Student: The target is an Imperialibacter protein, the ferredoxin subunit of a nitrite reductase or a ring-hydroxylating dioxygenase.

Target sequence: MQWYKVFSSEQAMQNSLTMNKPVKLTAGGKTLCLVMTPKGVFAFHDACPHMRFPLHQGRVNPFGEIVCALHTYRFNMETGEEAEQRGGDLDCCPLEWREDGLYVGVA

Starting nanobody, numbered sequentially: QLQLVESGGGLVQAGGSMRLSCAASGFNHGHPMGWHRQAPGKQRELVAKIFFDFTQYDDSVKGRFTISRDNTKNTVYLQMNSLKVEDTAVYYCAAQRSLYRNEWDYWGQGTQVTVSS

Modelled complex:
């Protein structure tokens, strides 16, 4: 697993992200989706497990789930679990605060 | 160095108030911070959480407890009002440094709160 800095500070993150708005991020040659929510910050591979549609083009629903725009598959961003357990879960990436910023781990 | 140190616990009569403090060396606004409590014979439970300006509370304390943070002092507070005997527990300050799976990675030693009737 390789670690990449995505923000240099909490202020940089807050300036770059809008609450509940998914964004695309590239780290280690991988395309990730990053979402700041009232519960925390989550990162996962951007391709939806169902049909590989970009999850950053989706939305966060009132229950705090990331919703794929193509077929409205819903995923728990904390666990990666798809709401109806149809076999395809999010590929979640760890996030970690270090002395010099927020880092994402990419396998 | 990441460290959490609680203070402010003690004995209080039912209906009274108490403020807990957590000195949170090495943590910032982007770390979710929280207060948990553990009553005798029960599992540790989340009481209040703060992440930037967002707060969350257990239903049993809504309207009575307030979590807050002083950015200049790196300190998180729990203001506890209208205390009940049921609030008797060891209270722990906690933080999430690793955000993976929404897990609490750091814990203080705890401070006892005892509410007498």
């Amino acid at each position: 697993m390789q670690w990449y800095k995505v923000f240099s500070s909490e202020q940089a993150m807050q300036n770059s992200l809008t609450m509940n708005k998914p964004v695309k991020l590239t780290a280690g040659g991988k395309t990730l989706c990053l979402v700041m929510t009232p519960k925390g910050v989550f990162a996962f591979h951007d391709a939806c497990p169902h049909m590989r549609f970009p999850l950053h083009q989706g939305r966060v629903n009132p229950f705090g789930e990331i919703v794929c725009a193509l077929h409205t598959y819903r995923f728990n961003m904390e666990t990666g679990e798809e709401a109806e357990q149809r076999g395809g879960d999010l590929d979640c990436c760890p996030l970690e605060w270090r002395e010099d910023g927020l880092y994402v781990g990419v396998a | 160095q990441l460290q959490l140190v609680e203070s402010g616990g003690g004995l209080v009569q039912a209906g009274g108030s108490m403020r807990l403090s957590c000195a949170a060396s090495g943590f910032n606004h982007g770390h979710p911070m929280g207060w948990h409590r553990q009553a005798p014979g029960k599992q540790r439970e989340l009481v209040a959480k703060i992440f930037f300006d967002f707060t969350q509370y257990d239903d049993s304390v809504k309207g009575r407890f307030t979590i807050s943070r002083d950015n200049t002092k790196n300190t998180v507070y729990l203001q506890m009002n209208s205390l009940k005997v049921e609030d008797t527990a060891v209270y722990y300050c906690a933080a999430q440094r690793s955000l993976y799976r929404n897990e609490w990675d750091y814990w203080g030693q705890g401070t006892q709160v005892t509410v007498s009737s």

Tutor: All structures and effects here are computed predictions, with no confirmation by experiment.

Student: What does the binder mutation Arg101Ser do in the first round?

Tutor: Arg101, in CDR3, only grazes target Glu78. Predicted affinity decreases sharply, and the variant cannot be placed reliably on the target. So faint a contact does not explain the loss. Arg101 stays.

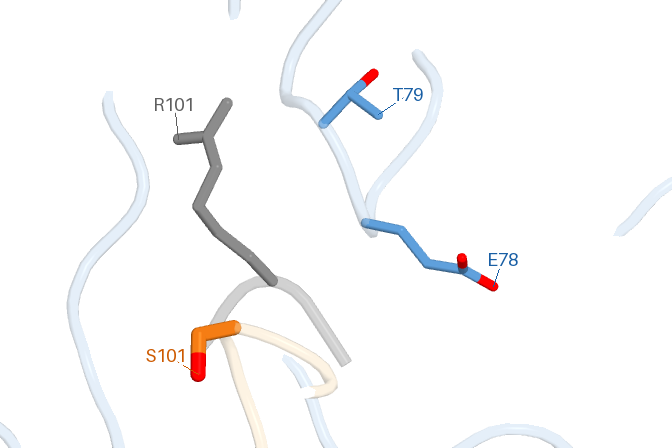
Arg101Ser near target Glu78 and Thr79, with the old side chain gray, the new one orange and target residues blue. Each close-up shows one of several predicted models, with close polar atoms joined by dashes; the text goes by what most predictions agree on, which may be fewer bonds.

Student: And its neighbor, with Tyr100Leu?

Tutor: Tyr100 lies against target Cys92, Cys93 and Pro94. Predicted binding is reduced, and the binding geometry becomes uncertain. Branched leucine may fit this stretch less well than the flat ring, and it has no hydroxyl to offer. The starting design stands.

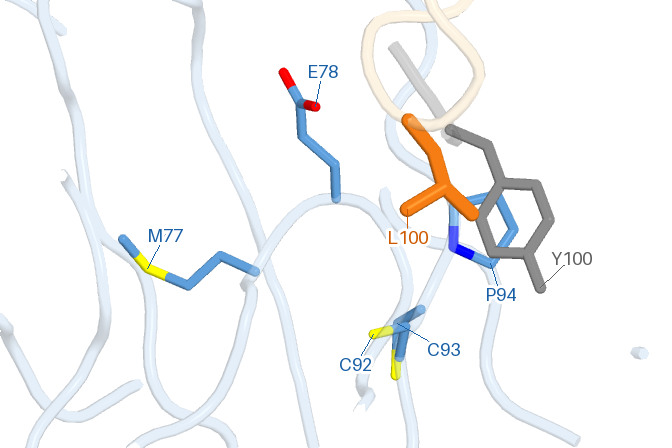
Tyr100Leu beside target Cys92, Cys93 and Pro94.

Student: What about Gly30Leu in CDR1?

Tutor: The backbone of Gly30 hydrogen-bonds to target Trp97. Leucine is predicted to destabilize the complex greatly, leaving no dependable structure. A bulky nonpolar group probably fits badly where the loop runs so close to the target, so the mutation is dropped.

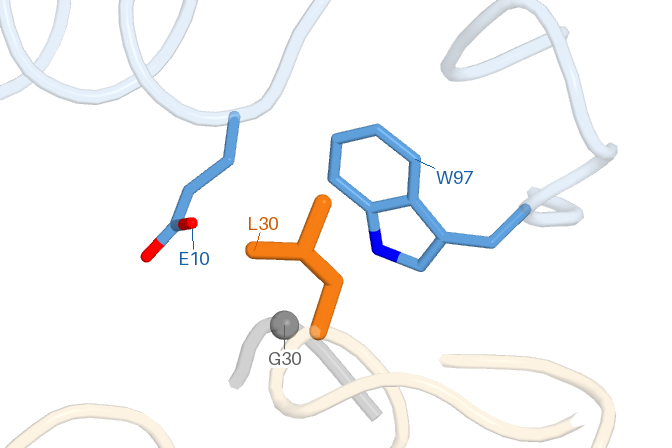
Gly30Leu with target Glu10 and Trp97.

Student: How does Phe52Leu fare?

Tutor: Phe52, in CDR2, rests on a target helix at Glu10, Met13 and Gln14. Predicted affinity increases, making this the best design so far. Leu52 still meets Glu10 and Gln14 but not Met13, and binder Asn28 no longer leans on Glu10. A smaller hydrophobic side chain may settle more comfortably against the helix.

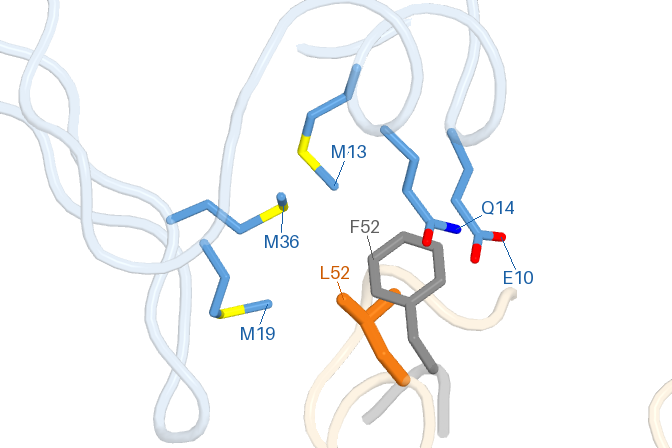
Phe52Leu facing target Glu10, Met13 and Gln14.

Student: With Leu52 carried forward, what does His31Leu do?

Tutor: His31, in CDR1, sits against target Trp97. The variant is a poorer predicted binder and is set aside. Leucine still touches Trp97, but binder His29 trades contacts with target Glu10 for Ser9, binder Phe27 reaches target Arg98 and Glu99, and binder Lys49 loses its hydrogen bond to the target Lys39 backbone. Histidine's flat ring may position the loop better on the tryptophan.

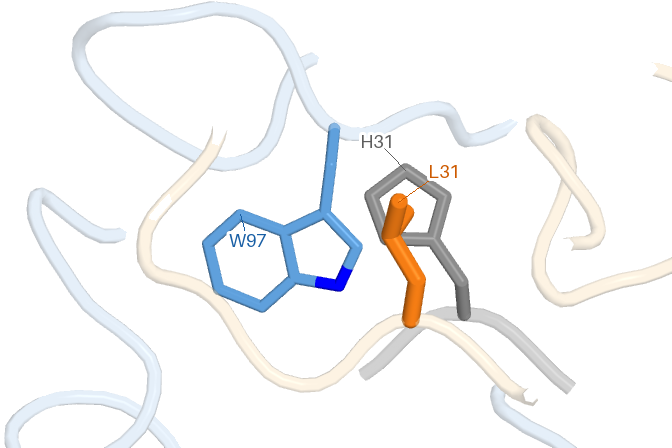
His31Leu next to target Trp97.

Student: What happens with His29Lys + Leu52Gln + Tyr100Met?

Tutor: His29 hydrogen-bonds to target Glu10, Leu52 contacts target Glu10 and Gln14, and Tyr100 covers target Cys92 through Pro94. The combination is predicted to weaken binding severely and is not kept. No trustworthy arrangement emerges, and with all three binding loops altered, no single mutation can be blamed.

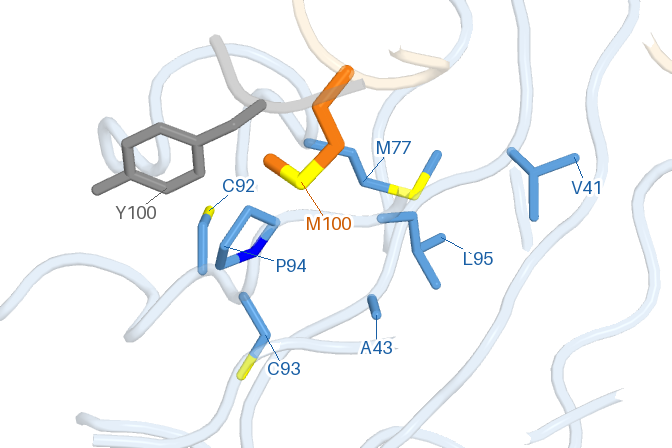
Tyr100Met among target Cys92, Cys93, Pro94 and Leu95.

Student: And Phe54Met in CDR2?

Tutor: Phe54 nestles against target Met19 and Pro38. Predicted affinity decreases, so phenylalanine stays. Methionine reaches only Pro38, and binder Phe51 loses that proline, although binder Leu99 gains target Val41 and Trp97. A flexible chain probably covers this nonpolar patch less well than a broad, rigid ring.

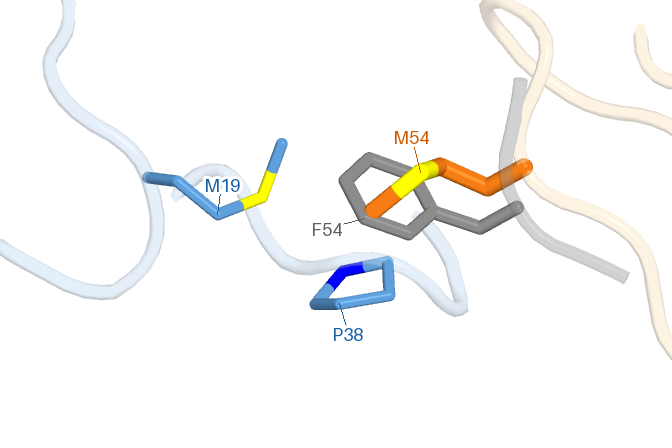
Phe54Met with target Met19 and Pro38.

Student: What of Arg97Met + Ser98Met + Tyr100Met, all in CDR3?

Tutor: Binder Arg97 forms a salt bridge with target Glu96, Ser98 brushes target Pro94 and Leu95, and Tyr100 lies along target Cys92 through Pro94. Predicted binding is greatly reduced, with no reliable placement, and the set is discarded. Methionine cannot make the salt bridge, which may contribute, but this round does not isolate that effect.

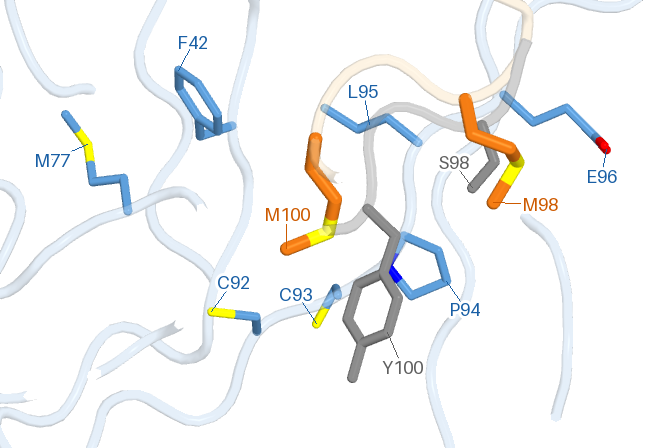
Tyr100Met and Ser98Met near target Pro94, Leu95 and Glu96.

Student: How about Asn28Val + Gly30Phe + Leu99Trp?

Tutor: Asn28 skims target Glu10 and Trp97, Gly30 bonds to that tryptophan, and Leu99 holds target Leu95 through both packing and a backbone hydrogen bond. This is a far poorer predicted binder, so none of it carries forward. Its position on the target is unresolved, though crowding by the two large new rings is plausible.

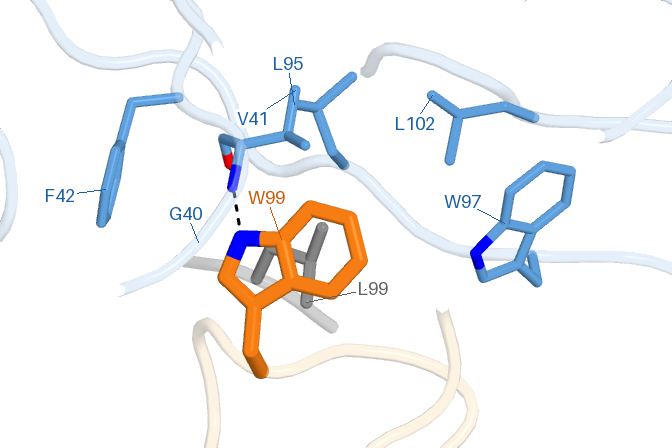
Leu99Trp amid target Val41, Leu95, Trp97 and Leu102.

Student: What does Phe54Leu give?

Tutor: It replaces the ring lying on target Met19 and Pro38, and is predicted to weaken binding. Leucine touches both residues, but contacts shift elsewhere: binder Lys49 loses its bond to target Lys39, and binder Leu99 packs against target Val41 and Trp97 instead of Leu95. Since methionine also falls short, the site seems to prefer an aromatic ring. Phe54 remains.

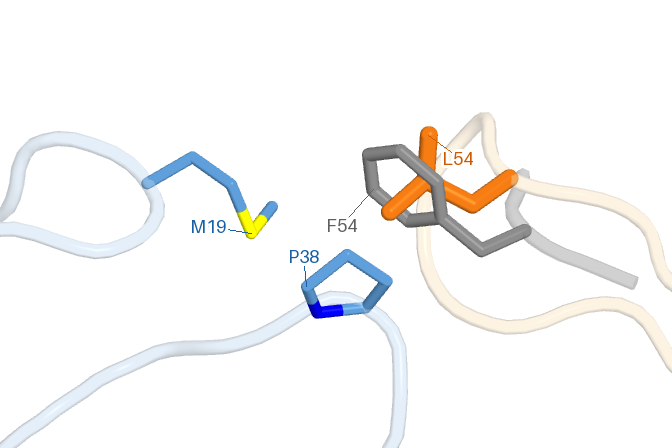
Phe54Leu against target Met19 and Pro38.

Student: And His29Phe + Phe54Gly + Tyr100Ser?

Tutor: On the target, His29 bonds to Glu10, Phe54 covers Met19 and Pro38, and Tyr100 meets Cys92 through Pro94. Predicted affinity decreases, and the best design so far is unchanged. Phe29 keeps just a backbone bond to Glu10 and Gly54 hardly reaches Pro38, while Ser100 gains a hydrogen bond to the target Leu95 backbone. Lost packing may outweigh that bond, but the effects cannot be separated.

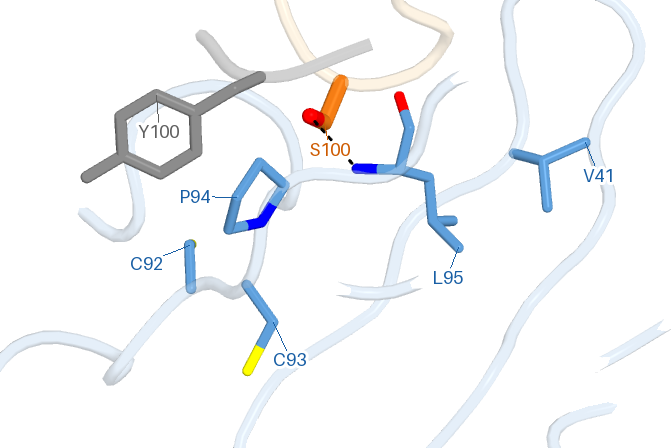
Tyr100Ser beside target Cys93, Pro94 and Leu95.

Student: What comes of Gly30Phe + Phe54Leu + Asn102Tyr?

Tutor: Gly30 bonds to target Trp97, Phe54 rests on target Met19 and Pro38, and Asn102, in CDR3, contacts target Glu78. The trio is predicted to destabilize the complex greatly and is dropped, with no clear binding geometry. Phe54Leu alone costs less, suggesting that one or both new rings add to the damage.

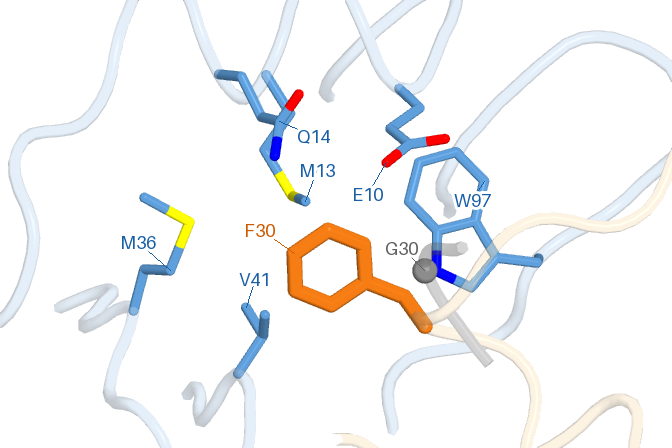
Gly30Phe near target Glu10, Met13 and Trp97.

Student: What about another round of Gly30Leu alone?

Tutor: Gly30 still has its backbone bond to target Trp97. As before, predicted binding is sharply reduced and no convincing complex forms, consistent with little room for a large hydrophobic group. Glycine is retained.

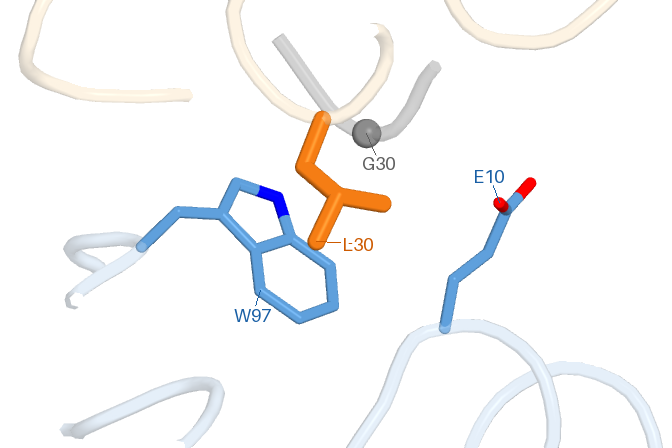
Gly30Leu alongside target Glu10 and Trp97.

Student: How does Asn102Asp turn out?

Tutor: Asn102 lies against target Glu78. Predicted binding is improved, and Asp102 joins the best design so far. It scarcely touches Glu78, while binder Leu99 gains a backbone bond with target Val41 and packing against Val41 and Trp97. Binder His29 and Lys49 lose bonds to target Glu10 and Lys39, respectively. Repulsion between the two acids might nudge CDR3 into a better seat, but the local contact alone does not explain the gain.

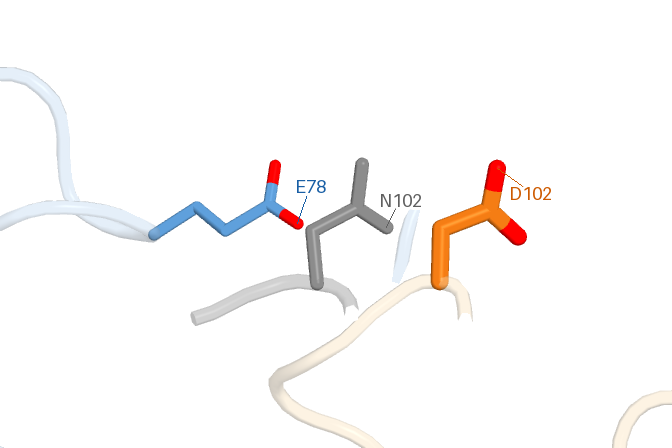
Asn102Asp near target Glu78.

Student: From there, what does Phe51Ser + Arg97Lys + Asp102Gly do?

Tutor: Phe51, in CDR2, covers the target loop from Pro38 to Gly40. Binder Arg97 pairs with target Glu96 and the Trp97 backbone, and Asp102 grazes target Glu78. Predicted affinity decreases steeply, and the variant, which has no credible placement, is rejected. Removing the ring could cost substantial packing, although the other mutations may matter too.

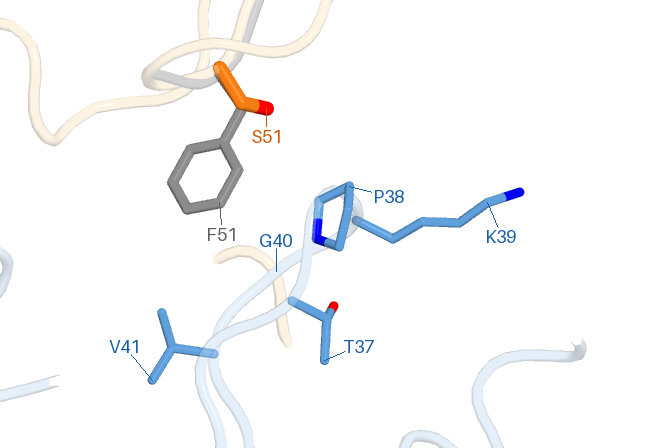
Phe51Ser, with the variant overlaid on the earlier design's pose, near target Pro38, Lys39 and Gly40.

Student: And Asn28Ser + Gly30Asn + Tyr100Ser?

Tutor: Asn28 and Gly30 both contact target Trp97, and Tyr100 now sits on target Phe42, Pro94 and Leu95. The combination is predicted to strengthen binding and becomes the best design so far. Ser100 touches Phe42 and hydrogen-bonds to the Leu95 backbone. Ser28 and Asn30 make only glancing contacts, but binder His29 now lies on Trp97 and bonds to the backbone of target Arg98 and Glu99. A rearranged CDR1 may help, though the credit belongs to the set.

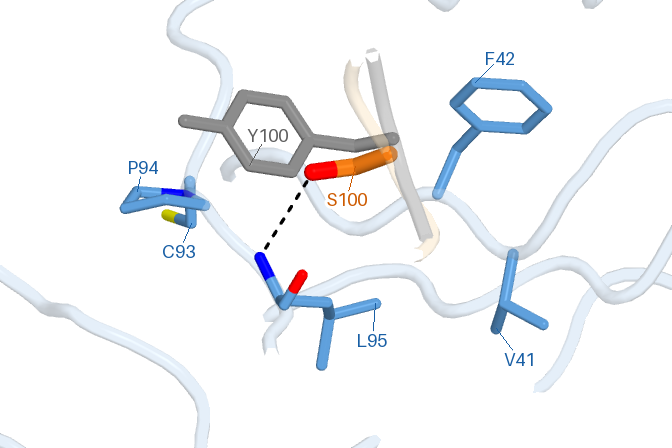
Tyr100Ser with target Phe42, Pro94 and Leu95.

Student: What does His29Thr do in that design?

Tutor: His29 has those contacts with target Trp97, Arg98 and Glu99. The variant is a much poorer predicted binder, so histidine stays. Thr29 makes no lasting contact, and binder Arg97 and Ser98 lose their bonds to the target backbone, despite a new salt bridge from binder Arg69 to target Glu10. Threonine is probably too short to replace a ring that both packs and hydrogen-bonds.

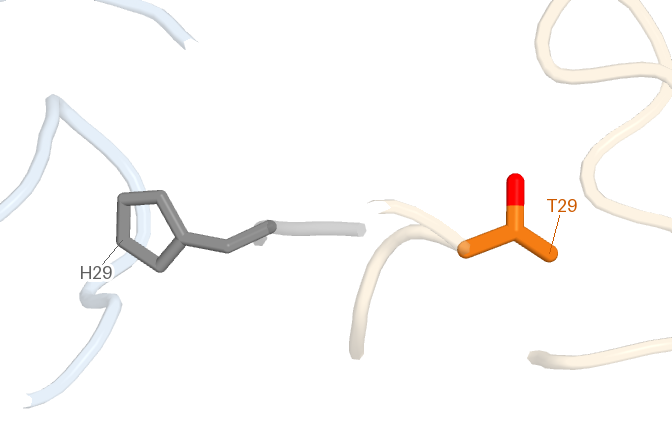
His29Thr, with the old binder overlaid on the new pose and no target residue close enough to draw.

Student: Which design is best overall?

Tutor: The one carrying Asn28Ser + Gly30Asn + Phe52Leu + Tyr100Ser + Asn102Asp. It is a far better predicted binder than the start, and its interface is modelled with confidence.

Final sequence: QLQLVESGGGLVQAGGSMRLSCAASGFSHNHPMGWHRQAPGKQRELVAKIFLDFTQYDDSVKGRFTISRDNTKNTVYLQMNSLKVEDTAVYYCAAQRSLSRDEWDYWGQGTQVTVSS

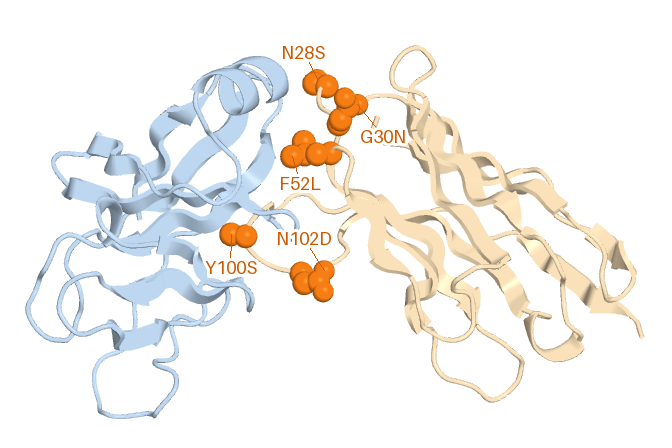
The whole final complex, with the target pale blue, the binder pale orange and side chains that differ from the start as orange spheres.

Student: So what does this target want from a binder?

Tutor: The predictions favor a CDR3 that hydrogen-bonds to the backbone of the target's strands. Binder Arg97 does so at target Trp97 while offering a positive charge to Glu96. Binder Ser98 and Ser100 supply small polar groups for the target Leu95 backbone, and Leu99 tucks among target Met13, Val41, Trp97 and Leu102. These choices rest on modelled contacts and combined mutations, whereas single mutations support Arg101 and Asp102.

In CDR1, the predictions favor histidines at 29 and 31 against target Trp97. In CDR2, they favor aromatic rings at 51 and 54 around target Pro38, with the smaller leucine at 52 by the helix. They argue against bulky hydrophobic residues at binder position 30, leucine at 31 or 100, threonine at 29, serine at 101, and giving up the ring at 54.